Mutating a nanobody against an E. coli phage antirepressor domain

The target was the phage antirepressor N-terminal domain-containing protein from Escherichia coli.

Target sequence: MNSIAILEAVNTSYVPFNGQQIITAMAAGVAYVAMKPIVENLGMSWSTQQTKLMKQISKFNCVHMNMVAADGKLRKLLCLPLEKLSGWLFSINPEKVRA

Starting nanobody, numbered sequentially rather than by an antibody scheme: QVQLVETGGGLVQPGGSLKLSCAASGSLSSFFLVGWYRQAPGKQRELVATMFFGGITFSEDSVKGRFTISRDNAKNTVYLQMNSLKPEDTAVYYCNAIRLGKGVDFYWGQGTQVTVSS

Here is the predicted structure of the unmutated complex.
Amino acid sequence: MNSIAILEAVNTSYVPFNGQQIITAMAAGVAYVAMKPIVENLGMSWSTQQTKLMKQISKFNCVHMNMVAADGKLRKLLCLPLEKLSGWLFSINPEKVRA
Amino acid sequence: QVQLVETGGGLVQPGGSLKLSCAASGSLSSFFLVGWYRQAPGKQRELVATMFFGGITFSEDSVKGRFTISRDNAKNTVYLQMNSLKPEDTAVYYCNAIRLGKGVDFYWGQGTQVTVSS
Repeated sequence: MNSIAILEAVNTSYVPFNGQQIITAMAAGVAYVAMKPIVENLGMSWSTQQTKLMKQISKFNCVHMNMVAADGKLRKLLCLPLEKLSGWLFSINPEKVRA
Repeated sequence: QVQLVETGGGLVQPGGSLKLSCAASGSLSSFFLVGWYRQAPGKQRELVATMFFGGITFSEDSVKGRFTISRDNAKNTVYLQMNSLKPEDTAVYYCNAIRLGKGVDFYWGQGTQVTVSS
């Protein structure tokens, strides 16, 4: 069974990067980053990458993070822990990793 | 292009401390992630610590509480403070930086040797 954990954010932060807001949050002592802004910053399809990540939940320790967005609305965002982020970045650009 | 140069490695006794430095030729504030990796003889390179653009950090369990990543943007330098060193920390330590642009750009230093021996 490939169930995804749902966590409640503590200490949500919004960090401007390349004209987008990158969203970070803490949950259970672990730092997470929301993936949609990163995928869009790279010019990639979020719907495609979301589908792929949902098939790789255990590889990247993906979670759904409940948080209040800057506009006051509740959001459920697909997040990765910070420790897995560089590994994900290497995986989507393997030609550059060989260096 | 960005160049990364590590310094601060050396020979140290178990229980000792070292502080590694990684000087960048470009602005560190432009990098999405910076980090330290290490490679021991006969092993694959492994993540030691990483720092996200917004300042939050991660350290691997085997070094948590002993190693601290930090940076000084004015000096364009990333640091790894290593305390309570053990023989199993012996490795070549590499600085890594990741920039997001048209794609993902990865930059690596040449490495600095850390040897922990009695």

All structures and binding outcomes here were computed, and none came from an experiment.

Put simply, Ser30→Arg with Val104→Asp made the nanobody stick less tightly in the prediction. Val104 in CDR3 had rested on target Leu42 and Leu89, whereas aspartate reached only Leu42, and a charge probably suited those leucines poorly. Position 30 in CDR1 only grazed target Phe17 either way. The starting design remained the parent.

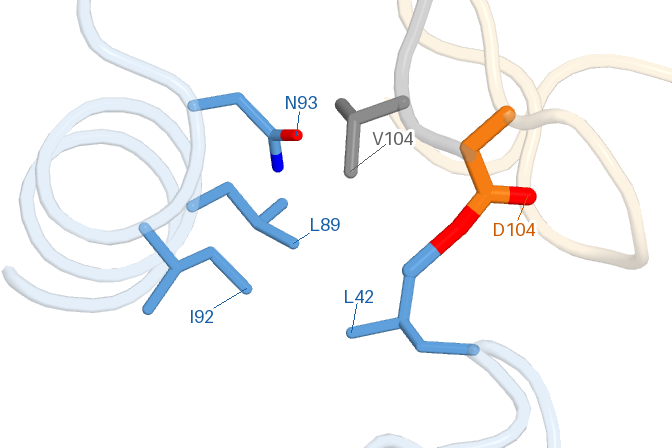
Val104→Asp by target Leu42, Leu89, Ile92 and Asn93, with the old side chain gray, the new one orange and the target's residues blue. These views use one predicted model apiece and draw its polar contacts as dashes; the discussion ignores those that don't recur across predictions.

When Ser30→Asn, Phe58→Asn and Gly103→Glu were made, predicted binding was poorer. Asn58 in CDR2 hydrogen-bonded to target Glu83 but gave up the phenylalanine's packing on Leu82. Glu103 in CDR3 formed a salt bridge with target Lys96, and Asn30 stayed peripheral. The new polar contacts may not have repaid the lost hydrophobic one.

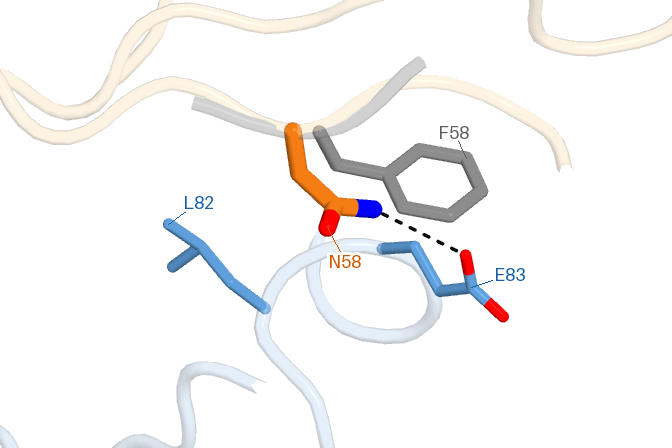
Phe58→Asn beside target Leu82 and Glu83.

Given Gly54→Ala and Val104→Pro, the model expected improved binding. Alanine's methyl group settled on target Val15, which the CDR2 glycine had only brushed. Proline kept valine's contacts with target Leu42 and Leu89 and added Ile92 and Asn93. Both mutations extended the packing and may have stiffened their loops, so either could have been responsible. This variant became the parent.

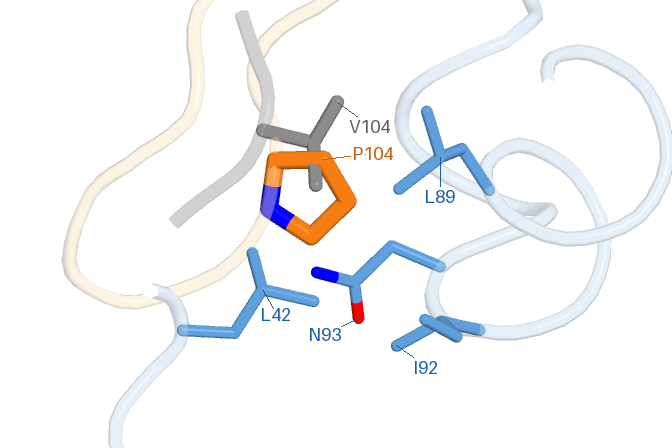
Val104→Pro among target Leu42, Leu89, Ile92 and Asn93.

With Phe53→Thr and Asp105→Glu, the variant ranked above the parent in predicted binding. Phe53 in CDR2 had covered target Val15, Phe17 and Ile22, while threonine touched only Val15. In CDR3, Asp105's salt bridge to target Lys96 disappeared, and glutamate found no lasting partner. These losses did not explain the gain, but both mutations were carried forward.

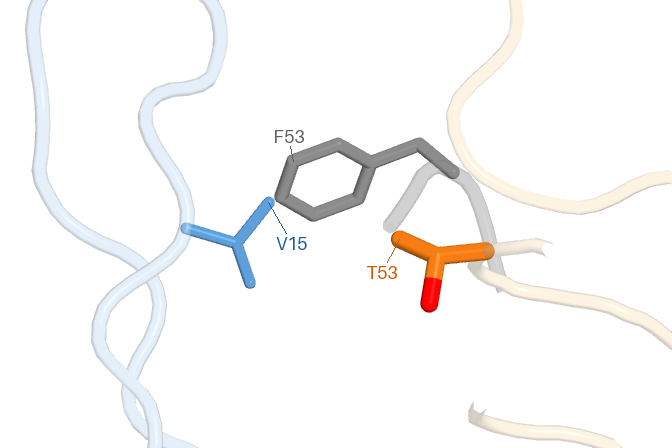
Phe53→Thr near target Val15, with the old binder laid onto the new pose.

Introducing Thr53→Phe and Phe106→Tyr lowered the predicted affinity. The restored ring at 53 regained target Phe17 and Ile22. Tyr106 in CDR3 kept phenylalanine's packing on target Leu89 and Phe90, reached Asn93 and Lys96, and hydrogen-bonded to the Leu89 backbone. However, the binder's Leu33 came off target Leu85 and its Thr50 came off Leu82, so the local gains may have cost some fit elsewhere.

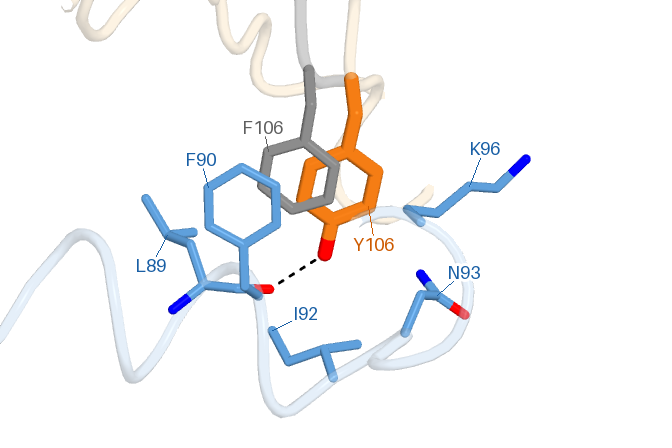
Phe106→Tyr with target Leu89, Phe90, Ile92, Asn93 and Lys96.

Ser29→Thr with Phe31→Ser was predicted to make the nanobody stick much less tightly. Both CDR1 positions had merely skimmed target Phe17, so direct contacts said little. The binder's Phe32 and Pro104 both lost target Leu89, which suggested an indirect effect, perhaps because Phe31 had helped shape its loop.

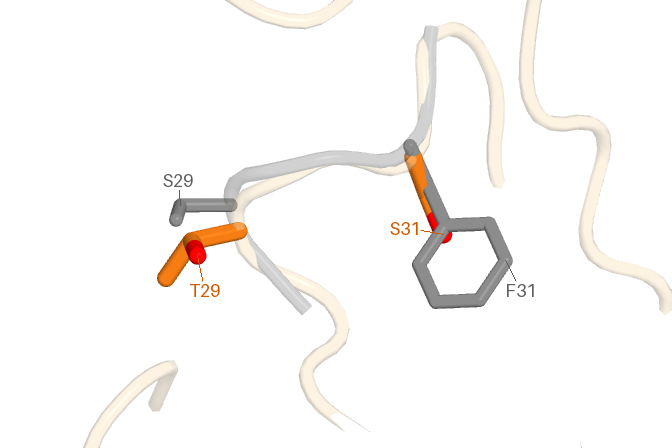
Phe31→Ser and Ser29→Thr, with no target residue close enough to be drawn.

When Phe58→Lys and Phe106→Tyr were combined, computed binding was far poorer. Lysine formed a salt bridge with target Glu83 but left Leu82, and tyrosine again bonded to the target's Leu89 backbone. Meanwhile the binder's Thr50 lost target Leu82 and its Ile98 lost Ser86. The added polar bonds apparently did not compensate for disturbed packing.

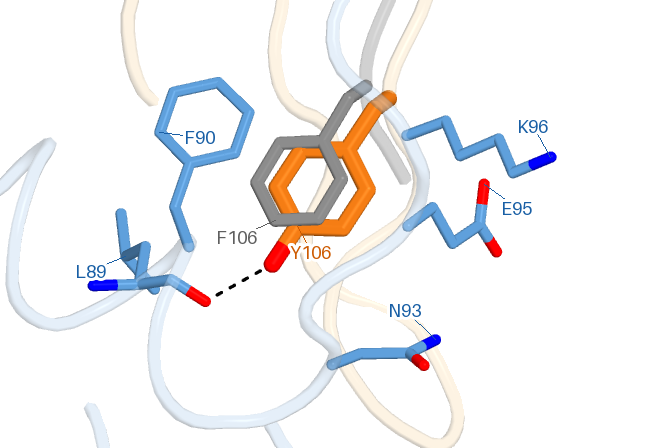
Phe106→Tyr near target Leu89, Phe90, Asn93, Glu95 and Lys96.

Given Phe52→Leu, Thr53→Phe and Phe58→Lys, the model expected better binding. Phe52 had lain on target Val15, Ile22 and Thr24, whereas leucine sat on Leu82. Phe53 expanded from target Val15 alone to include Pro16, Phe17 and Ile22, possibly using room the smaller leucine had freed. Lys58 this time packed on both target Leu82 and Glu83, and the framework's Tyr37 recovered a hydrogen bond to target Ser86.

This variant became the parent. Phe53 and Lys58 had each appeared in a weaker variant alongside Tyr106, which cast suspicion on the tyrosine, although Leu52 could also have made the difference.

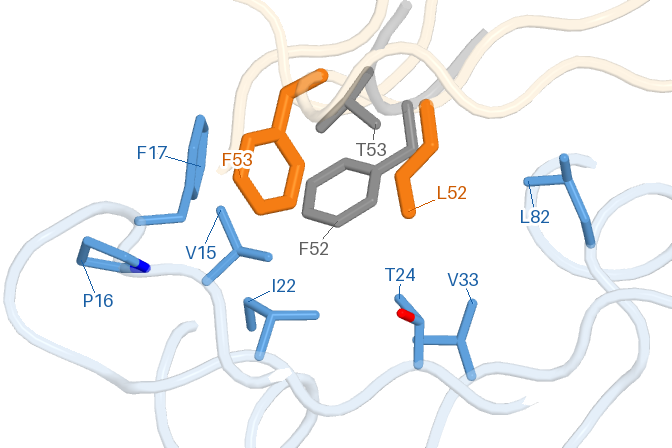
Phe52→Leu and Thr53→Phe with target Val15, Pro16, Phe17, Ile22, Thr24, Val33 and Leu82.

With Leu33→Phe, Ile56→Tyr and Ile98→Leu, the variant ranked far below the parent in predicted binding. The whole pose shifted. Position 33 in CDR1 traded target Leu85 for Leu89, and position 56 in CDR2 lost Thr24. In CDR3, Leu98 touched target Leu42 instead of isoleucine's Ser86, Leu89 and Phe90. Larger or differently branched side chains probably fitted this helical surface badly.

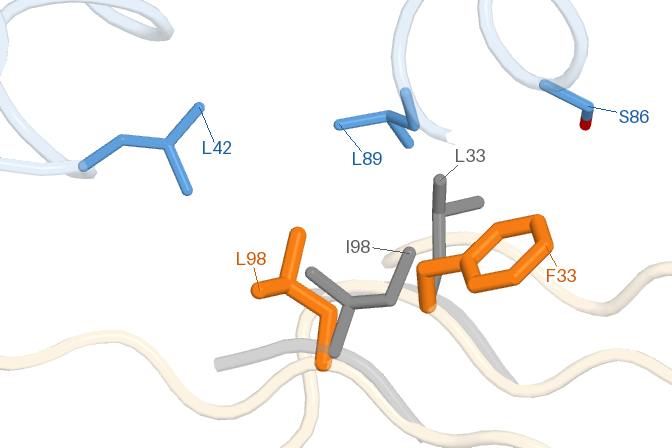
Leu33→Phe and Ile98→Leu near target Leu42, Ser86 and Leu89, with the old binder laid onto the new pose.

Introducing Phe53→Tyr and Phe106→Lys sharply lowered the predicted affinity. Tyrosine held target Val15 and Phe17 but lost Pro16 and Ile22, while lysine kept Phe90 but lost Leu89. The backbone hydrogen bond from the binder's Leu100 to target Asn18 also went. Both mutations brought polar groups to hydrophobic patches, a plausible reason for the drop.

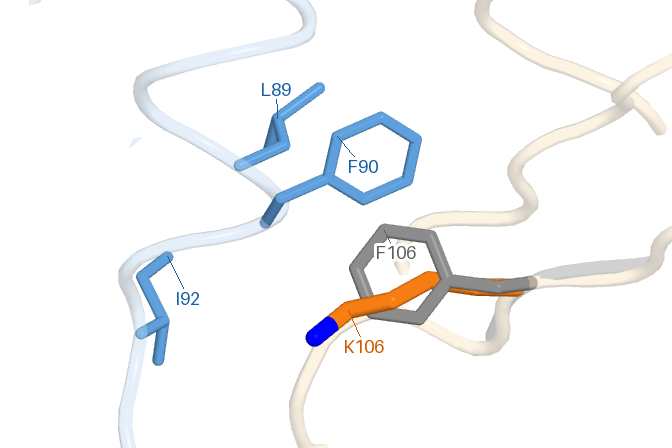
Phe106→Lys by target Leu89, Phe90 and Ile92.

Thr57→Val with Gly103→Lys made the nanobody stick far less tightly in the model. Before and after, position 57 in CDR2 only grazed target Leu82, and position 103 only grazed Leu42. The binder's Leu100 lost target Asn41, but Pro104 gained contacts, leaving the size of the drop unexplained. CDR3 may have depended on glycine's backbone freedom.

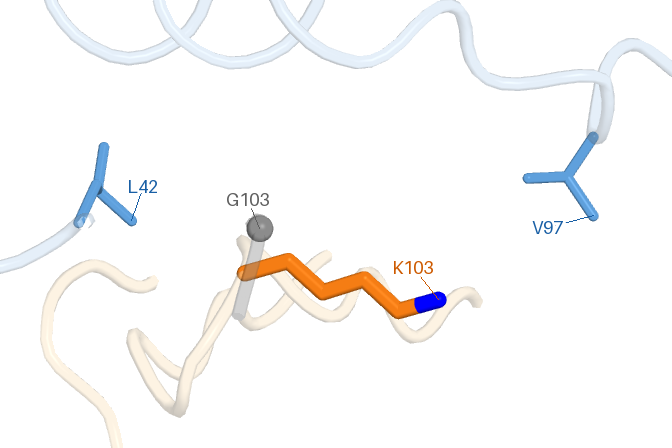
Gly103→Lys near target Leu42 and Val97.

When Leu100→Trp and Pro104→Ser were made, predicted binding was much poorer. The model could not place this variant reliably, so its contacts were unknown. In the parent, Leu100 had nestled against target Phe17, Asn41 and Leu42, and Pro104 against Leu89 and Ile92. Tryptophan may have been too bulky, or serine too polar and flexible.

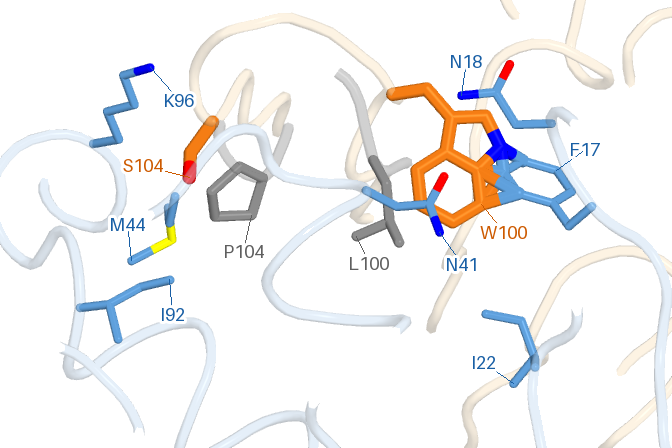
Leu100→Trp and Pro104→Ser with target Phe17, Asn18, Ile22, Asn41, Met44, Ile92 and Lys96.

Given Ser29→Asn and Phe106→Asn, the model expected diminished binding. Position 29 stayed at the fringe of target Phe17. Like lysine before it, Asn106 kept target Phe90 and lost Leu89, suggesting that a small polar group could not bridge the pair as the ring had.

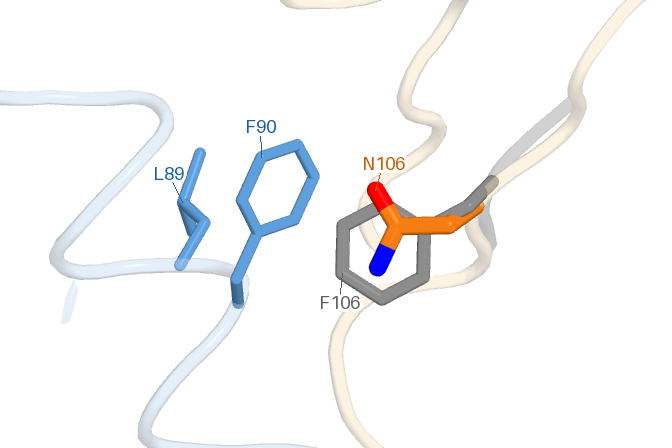
Phe106→Asn beside target Leu89 and Phe90.

With Phe31→Lys, Gly103→Asn and Phe106→Tyr, the variant fell far below the parent in predicted binding. No dependable pose emerged. In the parent, only Phe106 of the three had packed firmly, on target Leu89 and Phe90. Each position had already been mutated in a weaker variant, so none could be singled out.

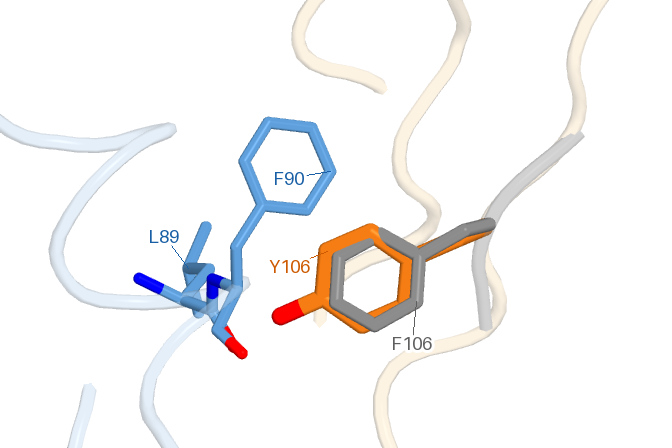
Phe106→Tyr by target Leu89 and Phe90, with the variant laid onto the earlier design's pose.

Introducing Thr50→His and Phe53→Tyr greatly reduced the computed affinity. Histidine in CDR2 kept threonine's contact with target Leu82, added a hydrogen bond to its backbone and reached Glu83. Tyr53, though, again lost target Pro16 and Ile22. The binder's Leu33 and Ile98 also slipped off target Leu85 and Ser86 respectively, perhaps because the larger histidine pushed that helix away.

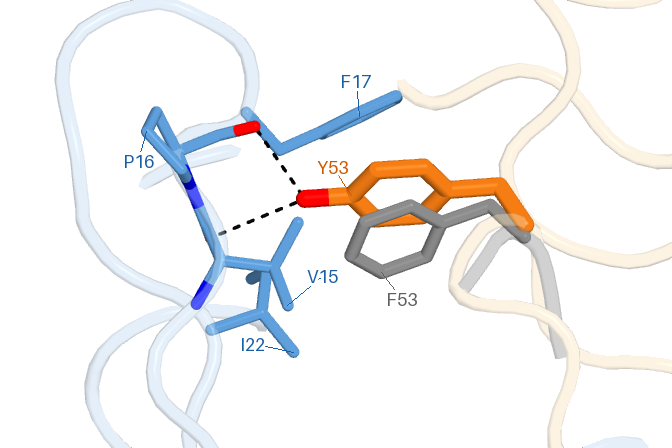
Phe53→Tyr with target Val15, Pro16, Phe17 and Ile22.

Lys58→Val with Gly103→Asp was predicted to loosen the nanobody's hold. Valine still packed on target Leu82 and Glu83, and aspartate made a salt bridge to Lys96, as glutamate had. The binder's Leu100 lost its backbone bond to target Asn18 and Pro104 left Leu89, so the bridge may have drawn CDR3 out of position.

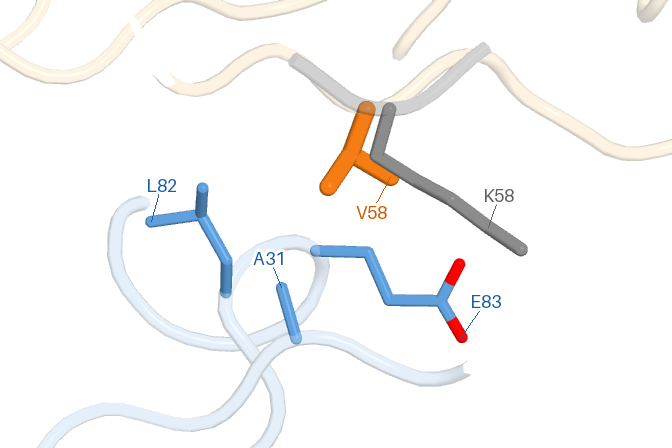
Lys58→Val near target Ala31, Leu82 and Glu83.

When Lys58→Tyr and Ile98→Tyr were made, modelled binding was poorer. Tyr58 preserved the packing on target Leu82 and Glu83 and added a hydrogen bond to Glu83. Tyr98 kept only target Leu89, losing Ser86 and Phe90, while the binder's Phe32 and Pro104 both came off Leu89. The ring at 98 probably crowded its neighbors.

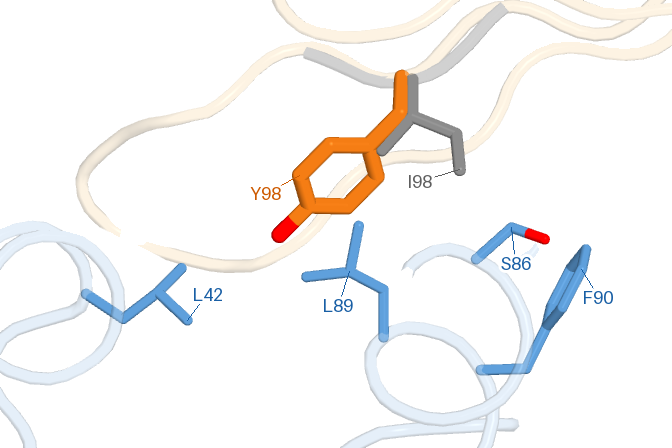
Ile98→Tyr among target Leu42, Ser86, Leu89 and Phe90.

Given Leu52→Glu and Phe106→Tyr, the model expected greatly diminished binding. Glutamate still touched target Leu82 but placed a charge against a hydrophobic residue. Tyr106 made its familiar bond to the target's Leu89 backbone, and once more the binder's Thr50 lost Leu82. The bond from the binder's Tyr37 to target Ser86 also went. Either mutation could have done the damage.

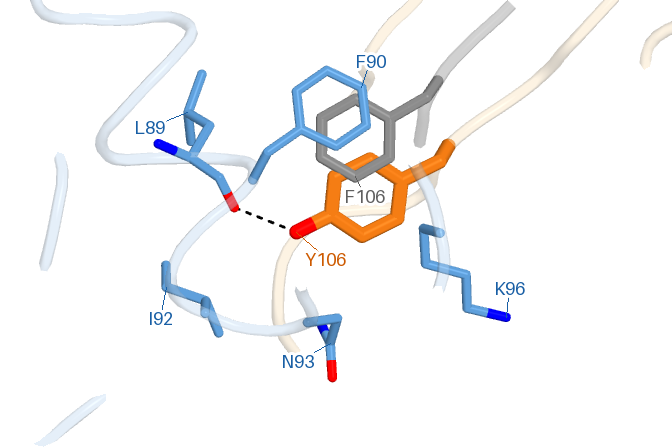
Phe106→Tyr against target Leu89, Phe90, Ile92, Asn93 and Lys96.

The best design overall was therefore the parent carrying Phe52→Leu, Gly54→Ala, Phe58→Lys, Val104→Pro and Asp105→Glu, with position 53 back at phenylalanine. It was predicted to bind far better than the start, with a confidently modelled interface.

Final sequence: QVQLVETGGGLVQPGGSLKLSCAASGSLSSFFLVGWYRQAPGKQRELVATMLFAGITKSEDSVKGRFTISRDNAKNTVYLQMNSLKPEDTAVYYCNAIRLGKGPEFYWGQGTQVTVSS

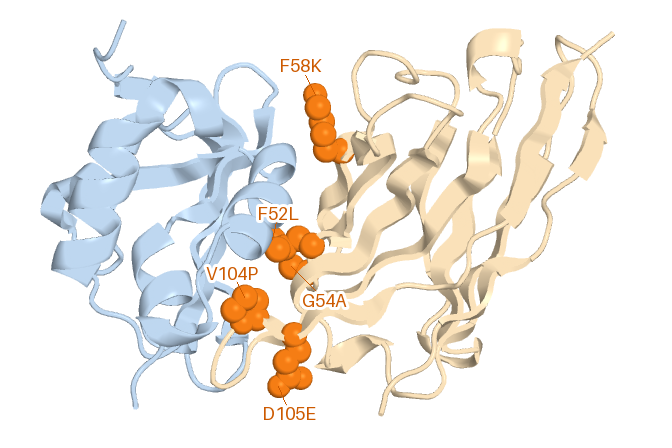
The whole final complex, with the target pale blue, the binder pale orange and the side chains that differ from the start as orange spheres.

Since mutations always came in groups, the preferences at single positions remained inferences. The predictions favored close hydrophobic packing along the target's helical stretch from Leu82 to Phe90. The binder's Phe32, Leu33, Ile98, Pro104, Phe106 and Trp108 covered target Leu85 to Phe90, with Tyr37 hydrogen-bonding to Ser86. Compact Thr50 and aliphatic Leu52 and Ile56 met target Leu82, while Lys58 lay across Leu82 and Glu83.

On the target's strand from Val15 to Phe17, the predictions favored a small alanine at binder position 54 and phenylalanine at 53 when paired with Leu52, though threonine had served beside Phe52. Binder Leu100 linked target Phe17 to Asn41 and Leu42, its backbone bonding to Asn18.

The predictions went against variants with tyrosine at binder position 53, any tested replacement of Phe106, more bulk at 33, 50, 98 or 100, or an acid at 52 or 104. They also favored leaving Phe31 and Gly103 alone, despite their faint contacts. New hydrogen bonds and salt bridges repeatedly failed to lift predicted binding when the surrounding packing suffered.